The target is DRR08_17095, a UPF0235 family protein from Gammaproteobacteria. The site considered here combines strands, long loops and a short helical stretch, and offers both hydrophobic and charged side chains.

Target sequence: MDNYQLPITNYQLPITNYQLPITKNGEKVMTFYHWEGEDLVLFVHVQPRASRAGIVGVHGDKLKVKITSAPVDGQANADVCKLFSKVFGVAKSRIVLRSGHTSRDKCFCIKSPKNLPDLIASPMRISR

The binder is a helical minibinder of 76 residues. Starting sequence: SSPDERELDRLIDELERTLERFGRVFGRRHERSFRGEEGEESRRLDAELQRLGQQMQQLNQRIAQARARIRRQLAQ

All structures and binding effects here are computed predictions, not measurements. Each mutant is built on the parent, meaning the best design so far, and compared with it. The starting design cannot be placed reliably on the target.

The first mutant is L19->F/G27->E/L49->I, at positions with no dependable contacts in the parent. Relative to the parent, it weakens the predicted association. Its own placement is also uncertain, so no contact explains the result.

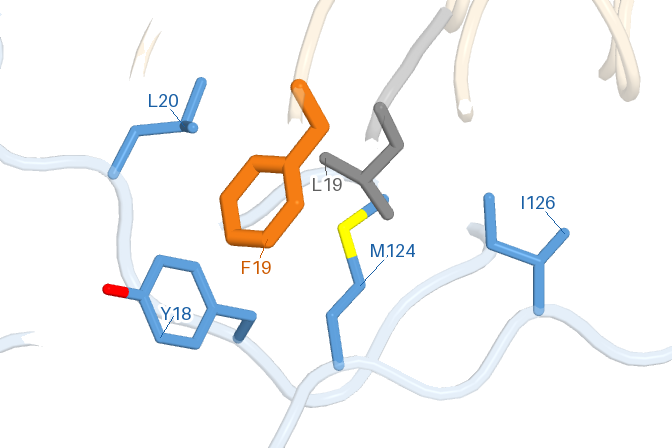
L19->F near target Y18, L20, M124 and I126, with the old side chain gray, the new one orange and the target's residues blue. Throughout, dashed lines are the polar contacts of just the one model drawn; the discussion ignores those that don't recur across predictions.

R29->P/E38->R/R67->Q alters the first helix, a loop and the second helix, again with no known contacts to lose. The predicted consequence is weakened binding. The pose stays unresolved. Proline may disturb the first helix, but the structure cannot confirm this.

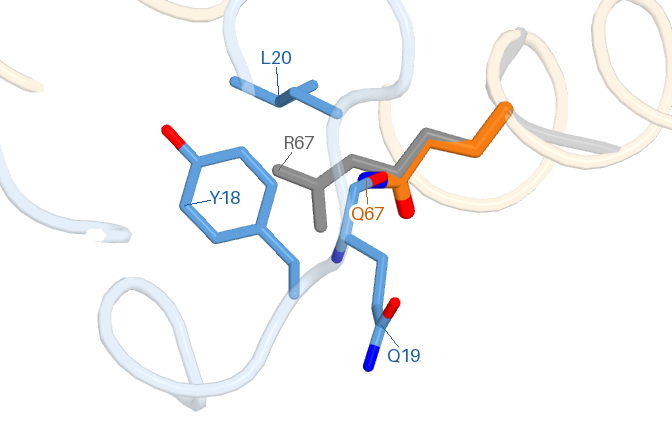
R67->Q near target Y18, Q19 and L20, with the old binder overlaid on the new pose.

F26->N/F34->I replaces two first-helix phenylalanines, neither with an established partner. This binder is predicted to be a far stronger hit than the parent, and it takes a defined pose. N26 hydrogen bonds to target T31, including its backbone, and to H34, while I34 rests against target D105 and K106. Smaller side chains may let the helix settle onto this surface, though neither change can be credited alone. This mutant becomes the parent.

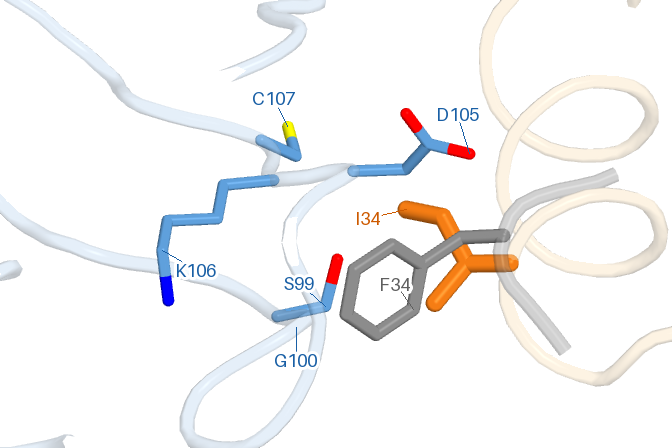
F34->I beside target S99, G100 and D105 to C107, with the old binder overlaid on the new pose.

In I12->R/E16->I/E31->S, the outgoing I12 lies against target I126, E16 grazes the same residue, and E31 hydrogen bonds to target S99. The changes greatly weaken the modelled association, and the pose becomes unreliable. Arginine probably suits the hydrophobic I126 poorly, and serine may be too short to stand in for E31.

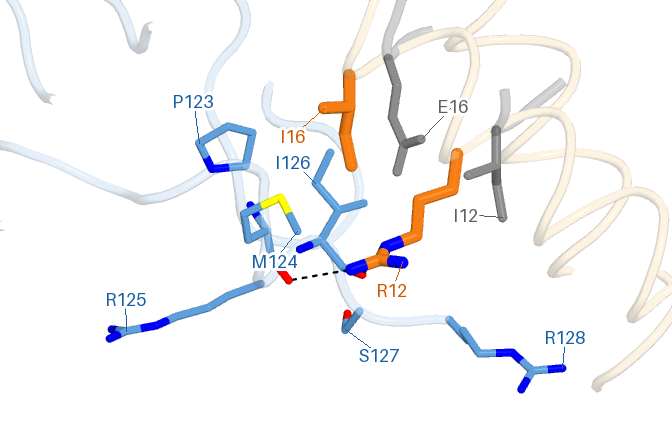
I12->R/E16->I beside target P123 to R128.

H30->K/G53->Q changes a histidine that touches target M30, F43 and D61 and hydrogen bonds to the T31 backbone, along with a glycine that has no stable contact. Computed binding weakens as a result. K30 keeps the F43 and T31 contacts and adds a salt bridge and a backbone hydrogen bond with D61, and Q53 meets target I22. The pose shifts, however, and binder E5, L8 and D9 lose target R128, while D13 picks it up. The rearrangement may cost more than the new contacts return.

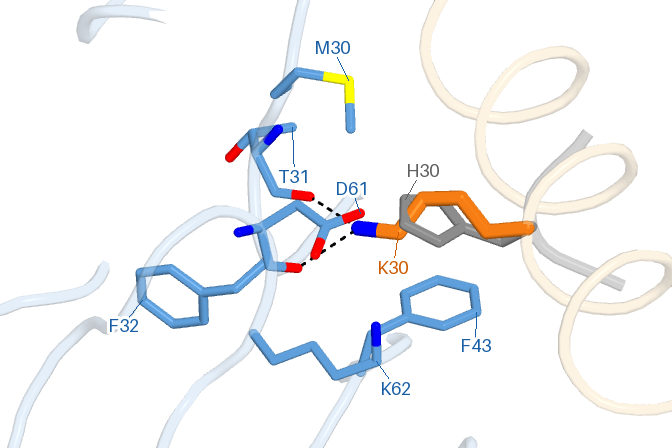
H30->K among target M30, T31, F43 and D61.

N26->Y/G27->V replaces the asparagine bonded to target T31 and H34 and a glycine that brushes target H34 and F43. The mutant is a far weaker predicted hit and has no trustworthy pose. Like the original phenylalanine, tyrosine may be too bulky at position 26, and valine could add crowding next door.

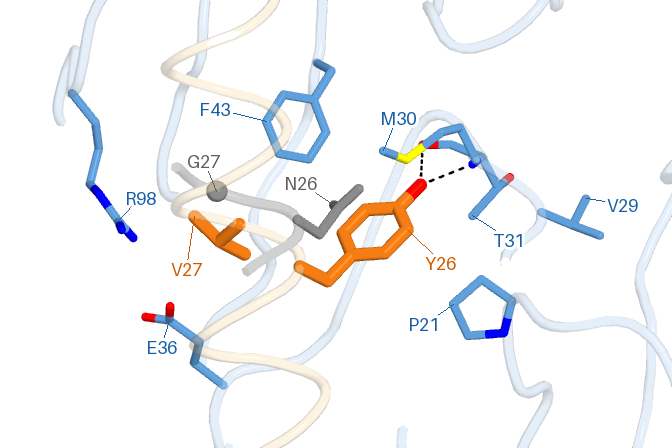
N26->Y/G27->V near target V29, M30, T31 and F43.

E31->Q/A64->M changes the glutamate bonded to target S99 and an alanine touching target I15. Compared with the parent, the predicted association is much weaker. Q31 finds no lasting partner and M64 moves onto target P14. Binder E5, L19 and I34 lose contacts with target R128, M124 and D105, respectively. Glutamine has nearly the shape of glutamate, so the missing charge may matter, although the larger M64 could also be responsible.

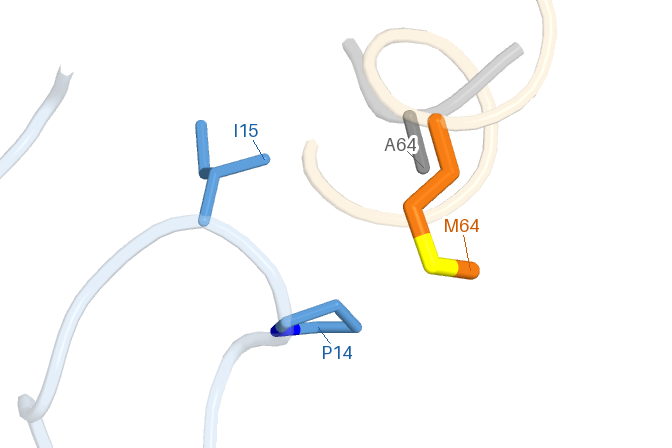
A64->M beside target P14 and I15.

R29->N/R67->Y removes two arginines. R29 touches target M30 and sits near the like-charged target K28, while R67 touches target I15 and hydrogen bonds to the S127 backbone. The modelled consequence is weakened binding. N29 has no persistent contact, Y67 lies against target Y11, and the pose moves. Binder L15 and L19 gain target L20 and P21, but contacts with I126 and R128 are lost. Any relief from charge repulsion apparently fails to cover the losses.

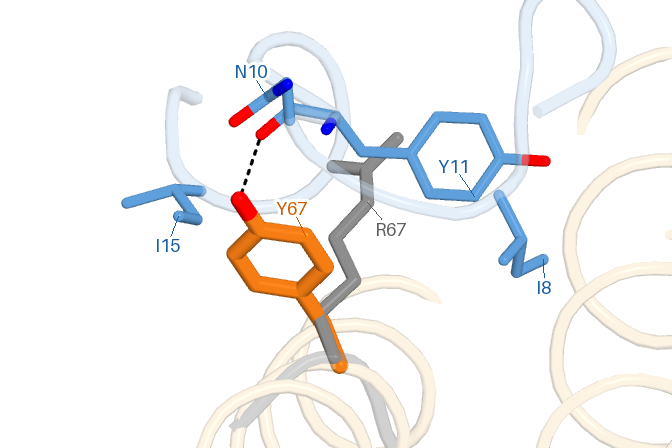
R67->Y near target I8, Y11 and I15, with the old binder overlaid on the new pose.

H30->K/Q50->L/N60->L again changes the histidine beside target M30, T31, F43 and D61. Q50 only grazes target V29, and N60 touches target L13 and L20 and hydrogen bonds to T16. This binder is a stronger predicted hit than the parent. K30 bonds to the backbones of target T31 and D61 and lies along F43, L60 meets target L20, and L50 has no regular partner. In the shifted pose, binder E16 gains target R125 and I126, while E5 and D9 leave R128. Since H30->K also appears in a weaker mutant, the accompanying changes seem to matter, perhaps through the hydrophobic match of L60 with L20. All three changes are carried forward.

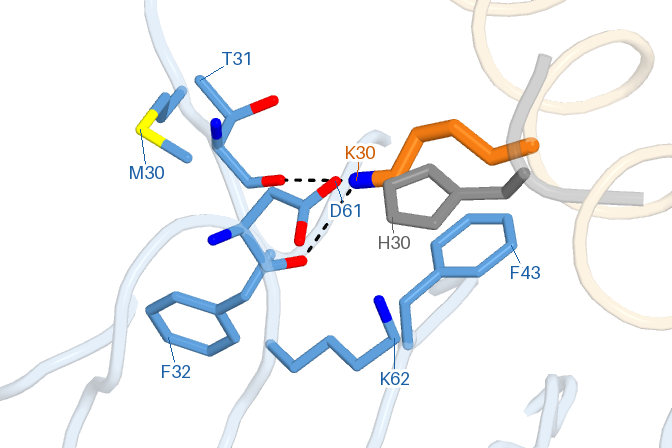
H30->K with target T31, F32, F43 and D61.

In E5->K/E16->M, the old E5 hardly reaches target R128, whereas E16 forms a salt bridge with target R125 and both touches I126 and bonds to its backbone. Relative to the parent, the pair strengthens the computed association. K5 lies against target Y11, and M16 against P123 and I126. Binder D46 gains a salt bridge with target K28 and L50 reaches target E27, though N26 and Q57 each lose a hydrogen bond. Flexible methionine plausibly fits this hydrophobic patch well enough to repay the lost salt bridge. The earlier isoleucine at 16 came with other changes, so it is no clean comparison. This mutant is the new parent.

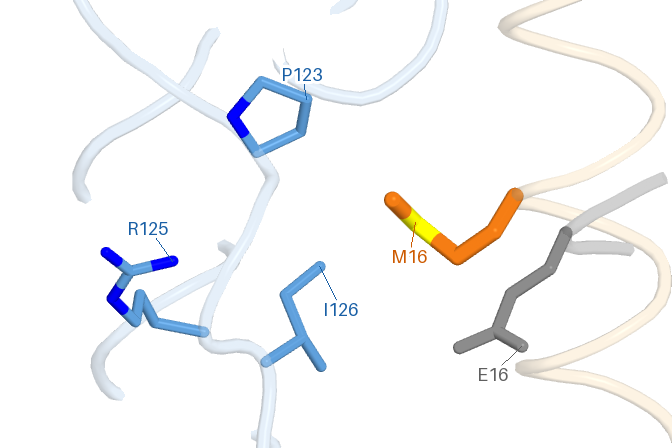
E16->M beside target P123, R125 and I126.

L19->S/E20->D shortens a leucine nestled among target Y18, L20, P21 and P123 and a glutamate resting on target E36. Predicted binding weakens sharply. S19 retains only P21, and D20 just skims target W35. The pose shifts, breaking the links from binder M16 to target P123, G23 to H34 and R24 to E36. A small polar serine probably leaves the hydrophobic cluster underfilled.

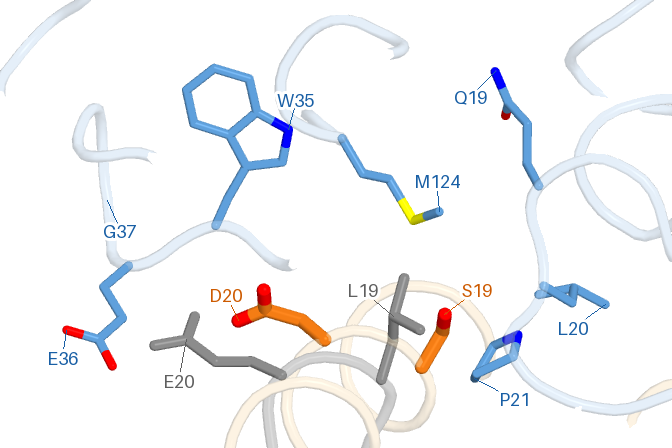
L19->S/E20->D near target L20, P21, W35 and E36.

D9->S/L74->M changes an aspartate touching target R128 and a leucine with no stable contact. In the model, this is a hit comparable to the parent. Neither new residue holds on to the target, and binder D13 loses its salt bridge with R128, which suggests that these contacts contribute little. The parent is kept.

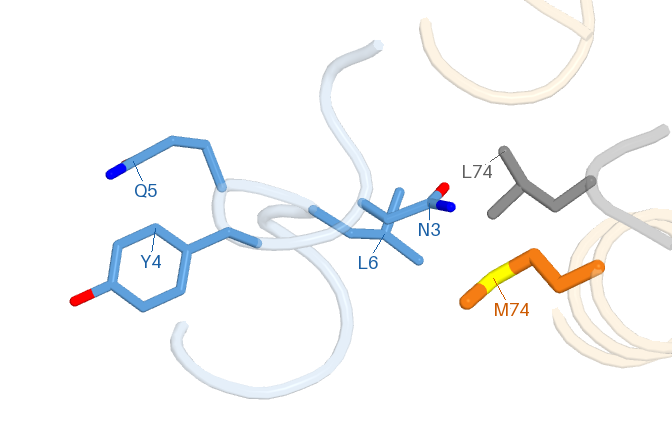
L74->M near target N3, Y4, Q5 and L6.

K30->W/I34->A replaces the lysine bonded to the backbones of target T31 and D61 and the isoleucine against target F43, D105 and K106. The changes greatly weaken the predicted association. W30 contacts F43 and D105 to C107, much of the surface I34 occupied, while A34 has no steady partner. The pose moves, and binder E31 loses target F43, R98 and S99. The large ring seems unable to make up for the lost hydrogen bonds and may displace the helix.

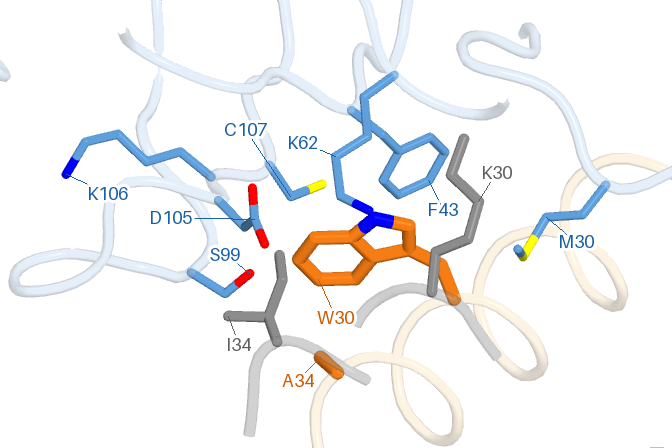
K30->W/I34->A among target F43, S99, D105, K106 and C107.

L8->F/L15->Y/L19->N changes three leucines. L8 has no lasting contact, L15 grazes target L20, and L19 fills the cluster of target Y18, L20, P21 and P123. The expected consequence is much weaker binding, with no reliable pose. Polar asparagine is probably a poor match for that cluster, though the two new rings may also interfere.

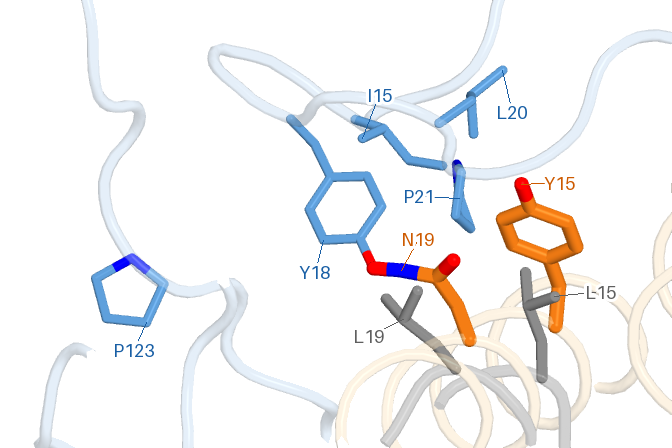
L15->Y/L19->N near target Y18, L20, P21 and P123.

L19->A/K30->P/R67->K alters the same clustered leucine, the lysine bonded to target T31 and D61, and an arginine now touching target Q12. The binder is predicted to be a far weaker hit, and its placement is uncertain. Alanine offers less hydrophobic surface, and proline cannot make lysine's hydrogen bonds and tends to kink helices. Either could account for the drop.

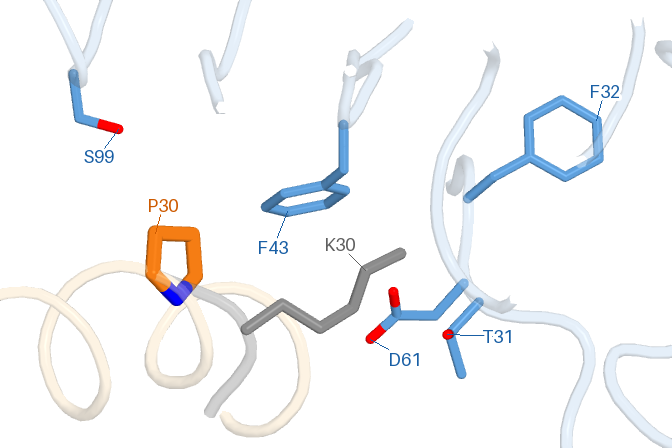
K30->P near target T31, F43 and D61.

G23->N/L74->V changes a glycine whose backbone hydrogen bonds to target H34, and the leucine that makes no stable contact. The modelled association is essentially unaltered. N23 leans on H34, and V74 remains without a partner. Gains such as binder I34 with target C107 appear to balance losses such as binder M16 with target P123. The parent is kept.

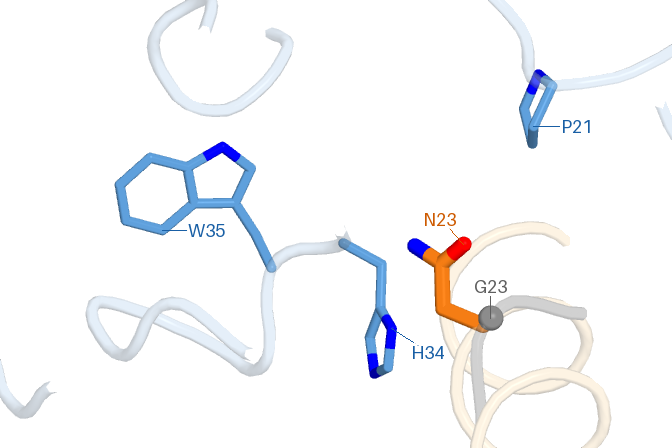
G23->N beside target P21, H34 and W35.

The best design overall is therefore the E5->K/E16->M mutant, which differs from the start by E5->K/E16->M/F26->N/H30->K/F34->I/Q50->L/N60->L. It has a confidently modelled interface and far stronger predicted binding than the start.

Final sequence: SSPDKRELDRLIDELMRTLERFGRVNGRRKERSIRGEEGEESRRLDAELLRLGQQMQQLLQRIAQARARIRRQLAQ

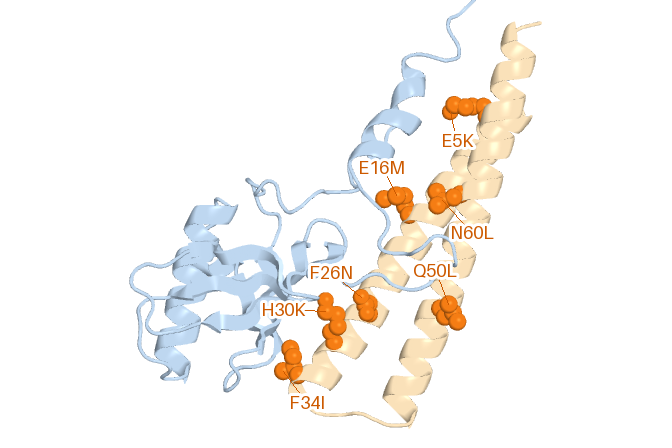
The final complex, with the target pale blue, the binder pale orange and side chains that differ from the start as orange spheres.

For this target, the predictions favor a first helix that carries most of the interface, although each position is tested only alongside others. One stretch is hydrophobic: binder I12 and M16 cover target I126, M16 also reaches P123, and L19 fills the cluster of Y18, L20, P21 and P123. Further along, they favor a lysine at 30 reaching the target's T31 and D61 backbones, a glutamate at 31 for target R98 and S99, and an isoleucine at 34 against target F43, D105 and K106. The second helix adds support through binder L60 on target L20, M56 and Q57 on I22, and D46 paired with K28.

The predictions argue against aromatic rings at binder position 26, where asparagine does better despite having no steady contact in the final model. They also disfavor small or polar residues at 19, arginine at 12, tryptophan or proline at 30, loss of the charge at 31 and alanine at 34. Binder positions 9, 23 and 74 appear to tolerate the substitutions tried.